Reading the interface of a minibinder, one variant at a time

The starting design is a helical minibinder of 87 residues, and its target is a surface antigen domain-containing protein from Rhodobium.

Target sequence: MTIRHHPFATALLVAASLGLAGCSGEPDEDDMEEALRRDPMMSRLAEVTANQPVPQGRETTAEAYLDSLSVNKSGCAEARGAPGYVCDFKMTIGTNRSNMRSDRPGKGRFFQADDGWTYQEMR

Starting design: MDPFKELQAGIAAFIFELMQFMKEYGPEAVENDEELQRIIREFNRLQQEIIENPGDEERVEELLDEMEDVMKRLKEVLERKKREYEQ

Here is the predicted structure of the unmutated complex.
Amino acid sequence: MTIRHHPFATALLVAASLGLAGCSGEPDEDDMEEALRRDPMMSRLAEVTANQPVPQGRETTAEAYLDSLSVNKSGCAEARGAPGYVCDFKMTIGTNRSNMRSDRPGKGRFFQADDGWTYQEMR
Amino acid sequence: MDPFKELQAGIAAFIFELMQFMKEYGPEAVENDEELQRIIREFNRLQQEIIENPGDEERVEELLDEMEDVMKRLKEVLERKKREYEQ
């Protein structure tokens, strides 16, 4: 197993020993963020935002526009008739400026697929 | 926060609000609405001015404050139009 060396690698090992790594079933907020970043609407948001003009000498990727995304988990329940969990959450995109934030409630099924946590919106 | 990163996050939030509205009411609800188009043009103008003058920290901060006001107006207008659609 290749360990990605990042300034936080030591903290990850300590977190694992403290049981901060979740069980393999229910997603945590980081797992939910991973899944939401790949959601077609969020991918489209990143693409549209990345096509905006940038200052000379600045470079960015579509993924970087989602750096302000955060997820607050409200709760999960095992999905019925399908793998994974149906979770309620709040998604936030934006800045520290209160009126330049977009807060949205969300609900959907989170499940592990071959390429990681995946989200399917309900409704 | 780096002013460019702040701009990126603000653009993402602005577009996300519009995308959510269009998802519920269709793209024509924005394309054919003069009030929303005016707000979009104002946001774009402020964005362009930041891009053209990124090193003037005081001016960039003023422009980000103005963009926040535009975003507030967007949210208020979108809320009113949602109520009109639901009547």

The binder's first helix lies along the target, with Phe16 among the target's Met42, Leu45, Met91 and Ile93. Its third helix meets the target loop from Pro53 to Pro55, and its fourth faces the stretch from Arg97 to Arg101.

All structures and binding changes here are computed, and none has been checked by measurement. Each variant is compared with the baseline, the best design up to that point. Mutations are always in the binder, and the partners a binder residue touches are always in the target.

1. What do A9F, I15N, Q20M and M71F do together? Ala9 touches Gly94, Ile15 meets Leu45 and Val48, Gln20 meets Met41 and Arg104, and Met71 lies against Asn99 and Met100. Prediction: The variant is a better predicted binder and becomes the baseline. Phe9 spreads over Asp67, Ser68, Gly94 and Thr95, and Asn15 hydrogen-bonds to Thr49. Met20 keeps Arg104, and Phe71 keeps both partners. Broader coverage and the new bond may help, though no mutation is tested alone.

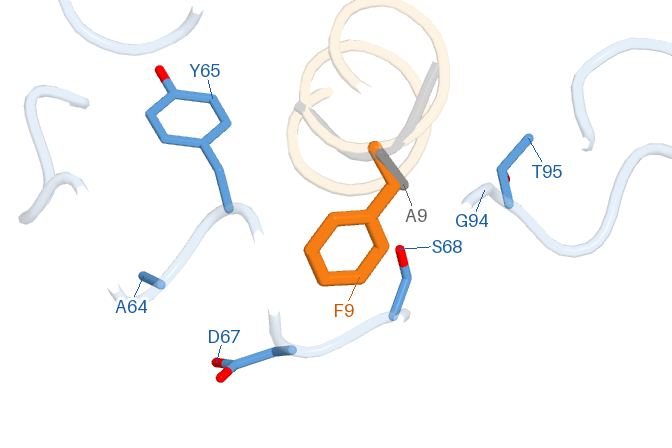
A9F near the target's Asp67, Ser68, Gly94 and Thr95, with the old side chain gray, the new one orange and target residues blue. Only one of the repeated predictions is pictured each time, with dashes for its possible hydrogen bonds; the text follows the consensus of the predictions, so the two can differ.

2. How does the design respond to M1L, N15A, K23E and F43K? Met1 grazes Asn96, Asn15 bonds to Thr49, Lys23 touches Met41 and forms a salt bridge with Glu121, and Phe43 has no regular partner. Prediction: The calculation strongly disfavors this variant. Leu1 and Lys43 engage nothing consistently, and both the hydrogen bond and the salt bridge disappear. Placing an acid near the target's Glu121 may add repulsion to those losses.

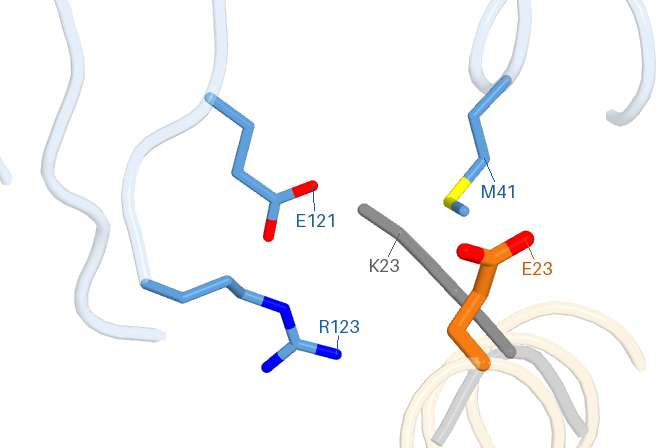
K23E with the target's Met41, Glu121 and Arg123.

3. What follows from M20V, where Met20 rests against Arg104? Prediction: The mutation is predicted to be tolerated, without a gain, so Met20 stays. Valine touches both Arg104 and Met41, suggesting that a shorter nonpolar side chain serves equally well.

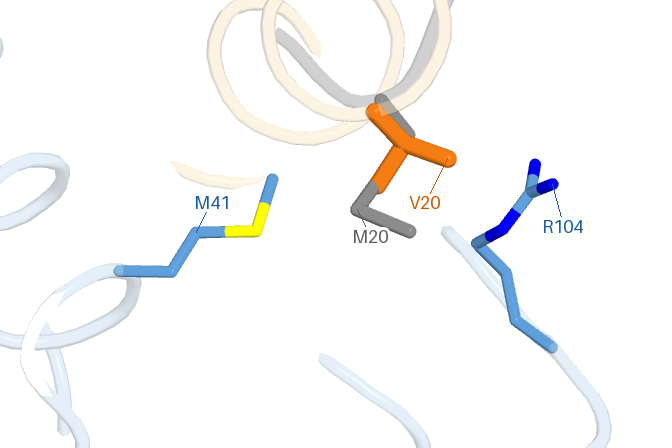
M20V beside the target's Met41 and Arg104.

4. How do A12L and Q47R fare? Ala12 only just reaches Leu45, Thr49, Tyr65 and Ile93, while Gln47 hydrogen-bonds to the backbone of Pro53. Prediction: The pair comes out ahead in the prediction and is carried forward. Leu12 sits firmly against all four neighbors, and Arg47 bonds to Gln52. Filling a largely hydrophobic hollow is an appealing explanation, but the arginine may contribute too.

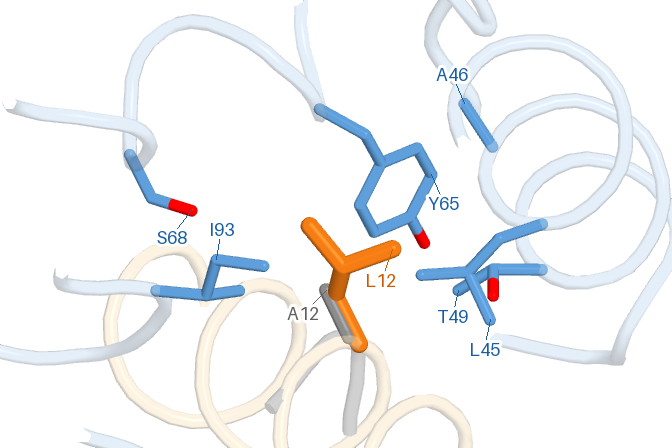
A12L among the target's Leu45, Thr49, Tyr65 and Ile93.

5. What happens with E68S? Glu68 forms a salt bridge with Arg97 and touches Asn99 and Met100. Prediction: Predicted binding is about unchanged, and the baseline stands. Serine touches Arg97 and Met100 and bonds to the backbone of Ser98. The bridge seems dispensable, perhaps because other binder acids also pair with the target's Arg97.

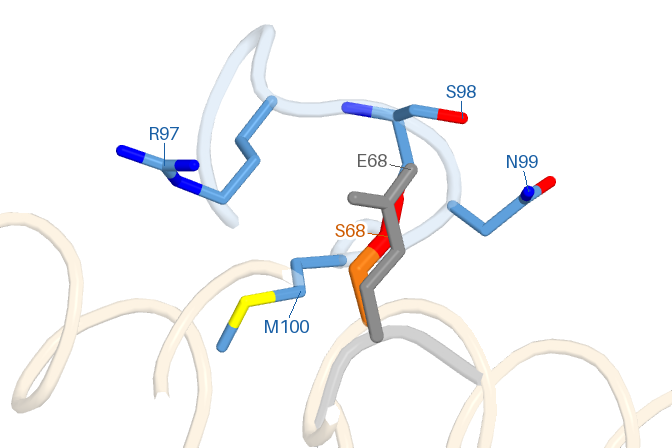
E68S along the target's Arg97, Ser98, Asn99 and Met100.

6. Where do F4D and R47W take the design? Phe4 lies against Pro55 and Arg58, and Arg47 bonds to Gln52. Prediction: This is a much poorer predicted binder. Asp4 forms a salt bridge with Arg58, but the binder's Asp2 loses its own, so the pairing merely moves. Trp47 covers Pro53, Val54 and Pro55 and bonds to the Pro53 backbone. These contacts apparently fail to replace what the ring and the arginine supply.

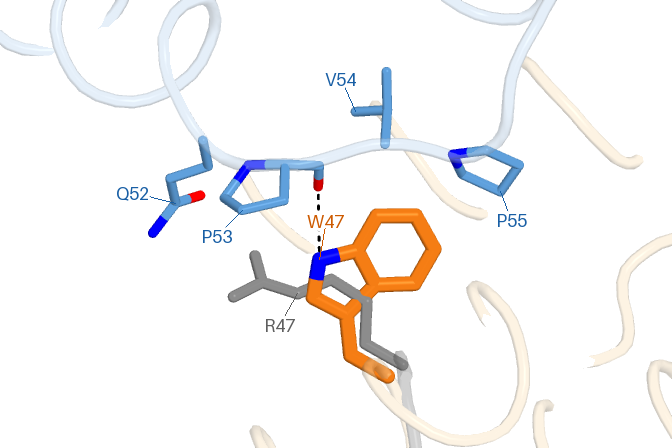
R47W with the target's Gln52, Pro53, Val54 and Pro55.

7. What is the effect of F9T, A13P, F43H and E68K? Phe9 covers Tyr65, Ser68, Gly94 and Thr95, Ala13 meets Ile93 and Arg101, Phe43 grazes Met100, and Glu68 pairs with Arg97. Prediction: The variant comes out behind. Thr9 makes only faint contacts, His43 makes no lasting ones, and Pro13 meets Ile93 and Met100. Lys68 keeps only Met100. Proline, lacking a backbone NH, may strain the helix, and lysine may be repelled by the target's Arg97.

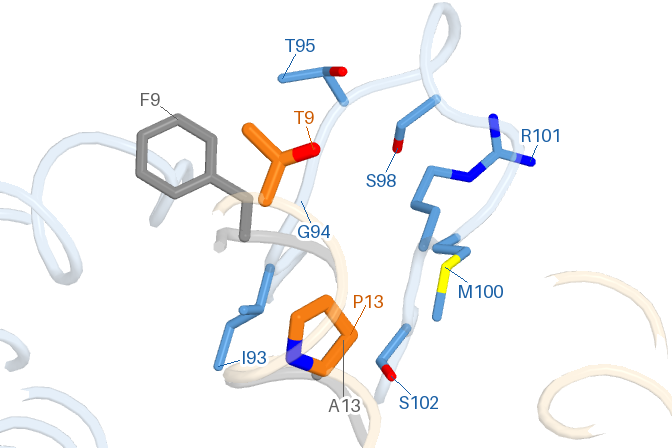
A13P and F9T near the target's Ile93, Gly94, Thr95, Met100 and Arg101.

8. How does the interface take L12F, N15I, R47Q and F71M? Leu12 occupies its hollow, Asn15 bonds to Thr49 and Gln52, Arg47 bonds to Gln52, and Phe71 spans Asn99 to Arg101. Prediction: The set is disfavored by the calculation. Phe12 adds Ala46 to its neighbors, Ile15 touches Leu45 and Gln52, Gln47 is left with glancing contacts, and Met71 keeps only Met100. Lost hydrogen bonds could be responsible, as could crowding by the larger ring.

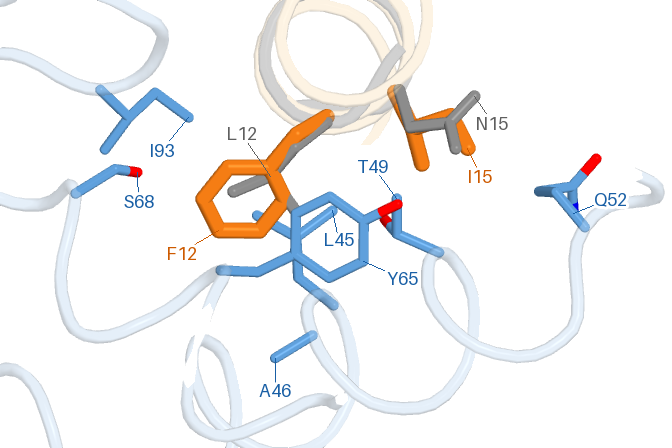
L12F and N15I among the target's Leu45, Ala46, Thr49, Gln52, Tyr65 and Ile93.

9. What comes of F4N, L12S, P54F and E68K? Phe4 meets Pro55 and Arg58, Leu12 sits between Leu45, Thr49, Tyr65 and Ile93, Pro54 touches Pro55, and Glu68 pairs with Arg97. Prediction: The combination is predicted to be severely damaging. Asn4 only skims the target, Ser12 retains Tyr65 alone, Phe54 still meets Pro55, and Lys68 forfeits the salt bridge. Small polar side chains probably leave two hydrophobic patches poorly covered.

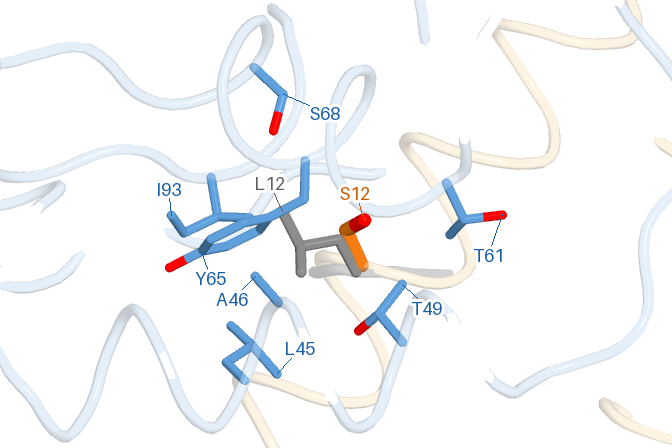
L12S amid the target's Leu45, Thr49, Tyr65 and Ile93.

10. What does D65Y do, given the salt bridge from Asp65 to Arg97? Prediction: The variant is level with the baseline in the calculation and is not kept. The new tyrosine finds no consistent partner, so this bridge also seems to add little by itself.

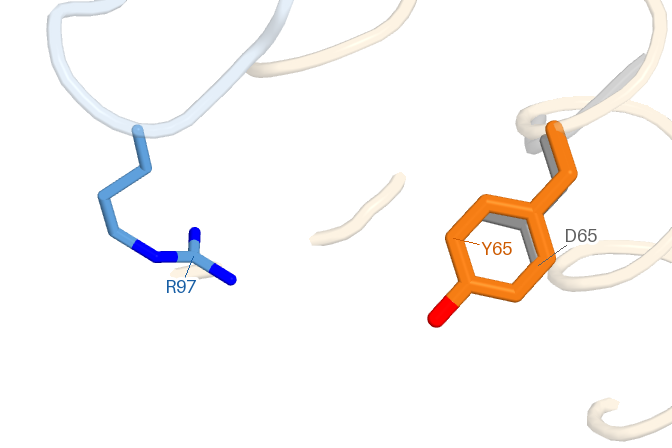
D65Y near the target's Arg97.

11. What about F9G, F16L, I51L and L64D? Phe9 covers its patch around Gly94, and Phe16 touches Met42, Leu45, Met91, Ile93, Ser102 and Arg104. Ile51 lies along Pro53 to Pro55, and Leu64 brushes Arg97 and Met100. Prediction: The set is predicted to be tolerated, but does not replace the baseline. Gly9 makes faint contacts, Leu16 keeps Leu45, Ile93 and Arg104, and Asp64 has no regular partner. Leu51 meets Val54, Pro55 and Arg58, with a backbone hydrogen bond to the last. The binder's Lys5 gains a salt bridge with Asp67, while Phe4 loses its contacts. Compensation is possible, but the contacts do not really explain why removing two rings costs so little.

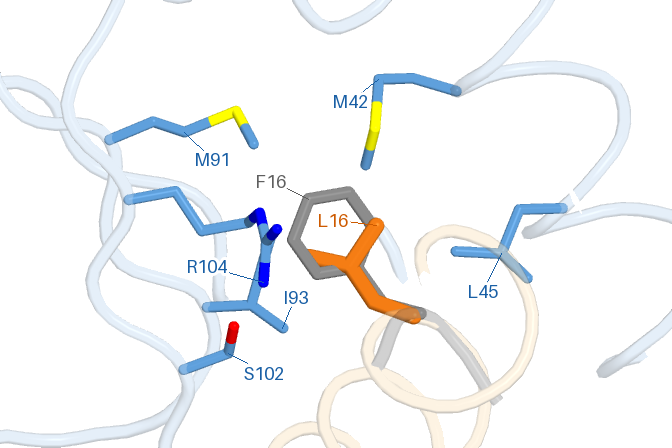
F16L among the target's Met42, Leu45, Met91, Ile93, Ser102 and Arg104.

12. How does K75R compare, when Lys75 bonds to the backbone of Arg101? Prediction: The calculation finds little difference, and lysine stays. Arginine keeps that bond and adds another to Asn99, which may be too exposed to water to bring a net benefit.

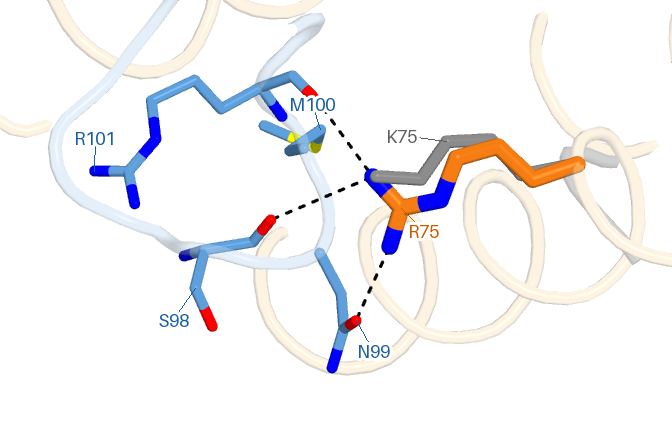
K75R beside the target's Asn99 and Arg101.

13. What does shortening a side chain with Q8N do? Gln8 touches Val54 and Tyr65 and bonds to the backbone of Arg58. Prediction: The mutation is predicted to be advantageous and joins the baseline. Asn8 preserves those contacts and adds a hydrogen bond to Thr60, while the binder's Leu7 settles against Pro55. Here the gain belongs to one mutation, probably because the shorter amide fits the target loop more closely.

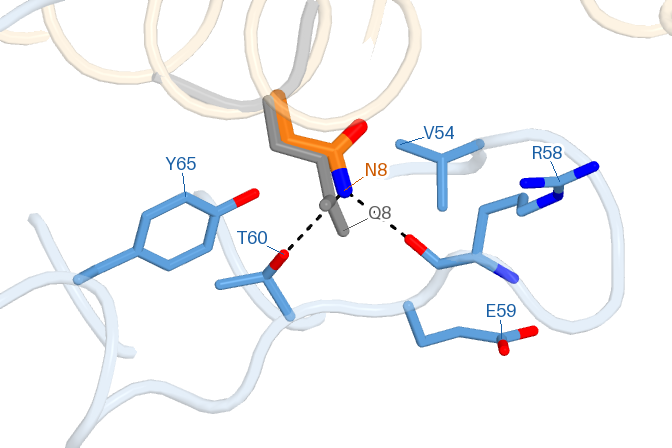
Q8N with the target's Val54, Arg58, Thr60 and Tyr65.

14. What results from N15R and K72E? Asn15 bonds to Thr49 and Gln52, and Lys72 touches Asn99. Prediction: The variant is a poorer predicted binder. Arg15 lies against Leu45, Thr49 and Gln52 but bonds only to Gln52, and Glu72 scarcely reaches Asn99. The missing bond to Thr49 is a plausible cause, since the losing variants with alanine or isoleucine here also lack it.

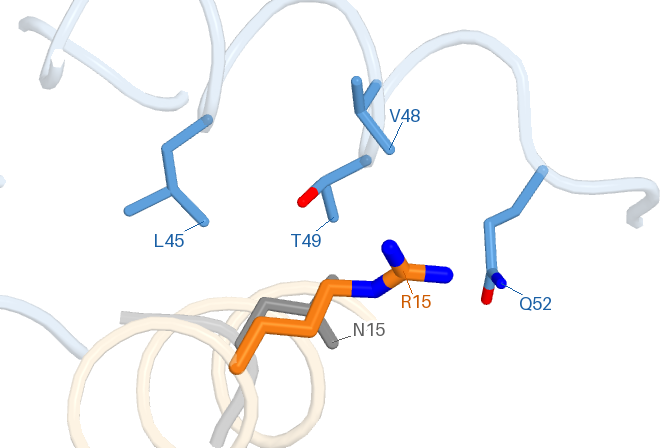
N15R near the target's Leu45, Thr49 and Gln52.

15. How do E68S and K75L behave together? Glu68 pairs with Arg97 and bonds to the Asn99 backbone, while Lys75 bonds to the Arg101 backbone. Prediction: They come out about even in the prediction and are not adopted. Ser68 only brushes Asn99 and Met100, and Leu75 loses touch with the target. These polar links from the fourth helix appear to carry little weight.

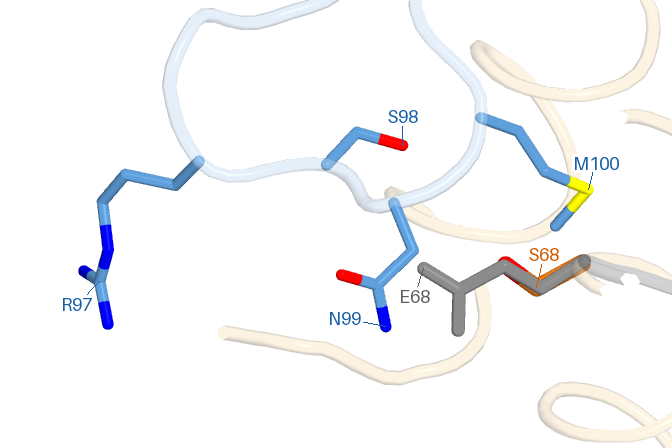
E68S beside the target's Arg97, Asn99 and Met100.

16. What do F9S and G10I bring? Phe9 covers Thr60, Tyr65, Ser68 and Gly94, and Gly10 lies just within reach of Thr95 and Met100. Prediction: The pair falls far behind. Ser9 meets Gly94 and Thr95, Ile10 meets Met100, and the binder's Asn8 loses its bonds to Arg58 and Thr60. Since a variant with Gly9 is tolerated, losing the ring may not be the whole cause, and the bulk of Ile10 could displace the helix.

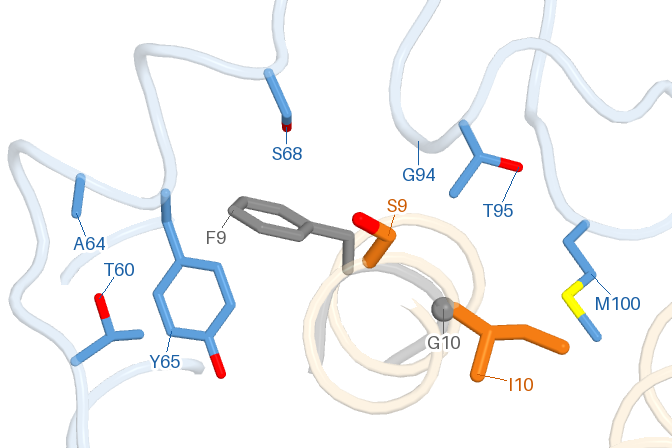
F9S and G10I near the target's Thr60, Tyr65, Gly94, Thr95 and Met100.

17. How does the design fare with F4Y, F16Y, E17D and L64F? Phe4 meets Pro55 and Arg58, Phe16 occupies the pocket around Leu45 and Ile93, Glu17 bonds to Ser102 and pairs with Arg104, and Leu64 touches Arg97. Prediction: The calculation heavily disfavors the set. Both tyrosines keep the old partners, Asp17 keeps both polar links, and Phe64 adds Met100. A few contacts slip elsewhere, hardly explaining so large a drop. Burying the Tyr16 hydroxyl among nonpolar residues is one possible cost.

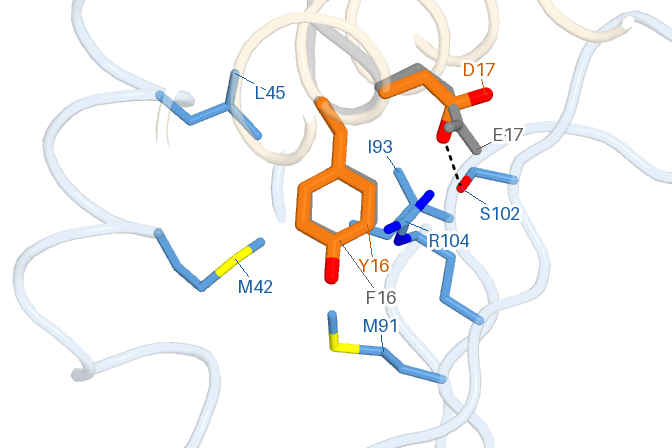
F16Y and E17D with the target's Met42, Leu45, Met91, Ile93, Ser102 and Arg104.

18. What changes with K23Q, where Lys23 touches Met41 and pairs with Glu121? Prediction: The mutation is predicted to be neutral, and lysine is retained. Glutamine keeps Met41 without the salt bridge. Losing that bridge is therefore unlikely to explain, by itself, the large drop in variant 2.

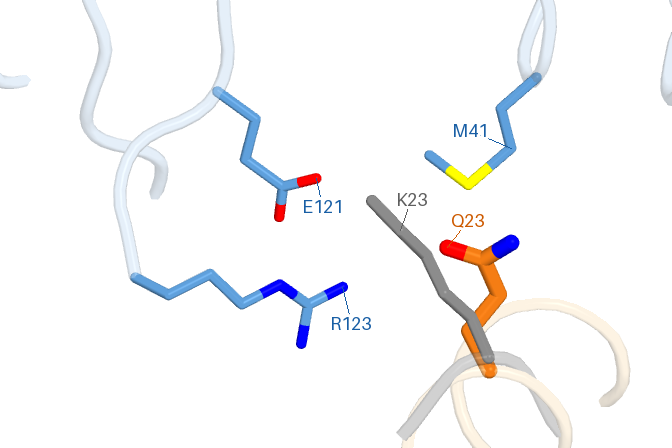
K23Q near the target's Met41, Glu121 and Arg123.

19. What is the result of F9A and E68F? Phe9 lies over Thr60, Tyr65, Ser68 and Gly94, and Glu68 engages Arg97, Asn99 and Met100. Prediction: The variant comes out behind the baseline. Ala9 keeps only Gly94, Phe68 keeps only Met100, and the binder's Asn8 loses Val54 and Thr60. The ring at position 9 may help seat Asn8, although the second mutation could share the blame.

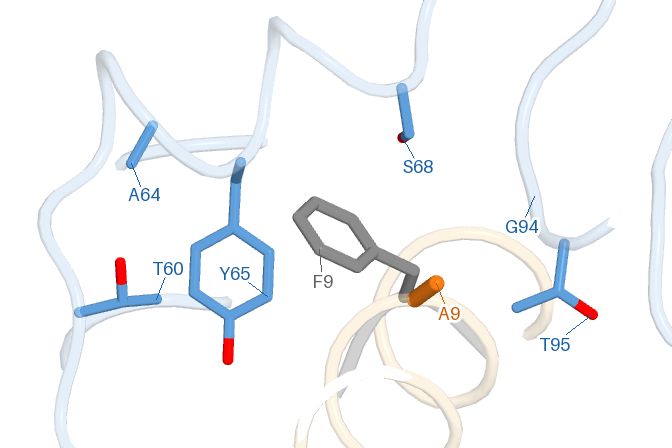
F9A near the target's Thr60, Tyr65, Ser68 and Gly94.

The best design overall is variant 13, carrying Q8N, A9F, A12L, I15N, Q20M, Q47R and M71F. It is a far better predicted binder than the start, with a confidently modelled interface.

Final design: MDPFKELNFGILAFNFELMMFMKEYGPEAVENDEELQRIIREFNRLRQEIIENPGDEERVEELLDEMEDVFKRLKEVLERKKREYEQ

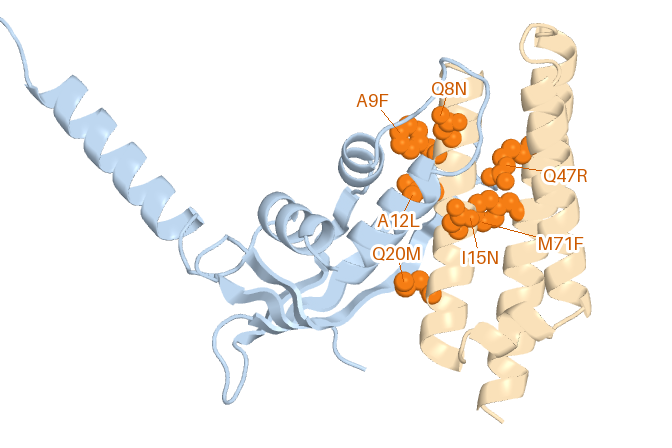
The final complex, with the target pale blue, the binder pale orange and the side chains that differ from the start as orange spheres.

What, then, does this target want? The predictions favor a first helix with nonpolar side chains in the target's hydrophobic hollows: Leu12 between Leu45, Thr49, Tyr65 and Ile93, and Phe16 beside it. Phe4 against Pro55 and Phe9 near Gly94 extend the coverage, though one tolerated variant does without the rings at 9 and 16. Short amides supply the hydrogen bonds, with Asn8 reaching Thr60 and the Arg58 backbone, and Asn15 reaching Thr49 and Gln52. Arg47 adds a further bond to Gln52. The evidence for Asn8 is the cleanest, since the other gains come in groups.

Positions 20, 23, 65, 68 and 75 allow some freedom, and the salt bridges tested singly matter little. Judging from combined mutations, the predictions advise against small polar residues at 4 and 12, bulk at 10, proline at 13, tyrosine at 16, replacing Asn15, and like charges facing the target's Arg97 or Glu121.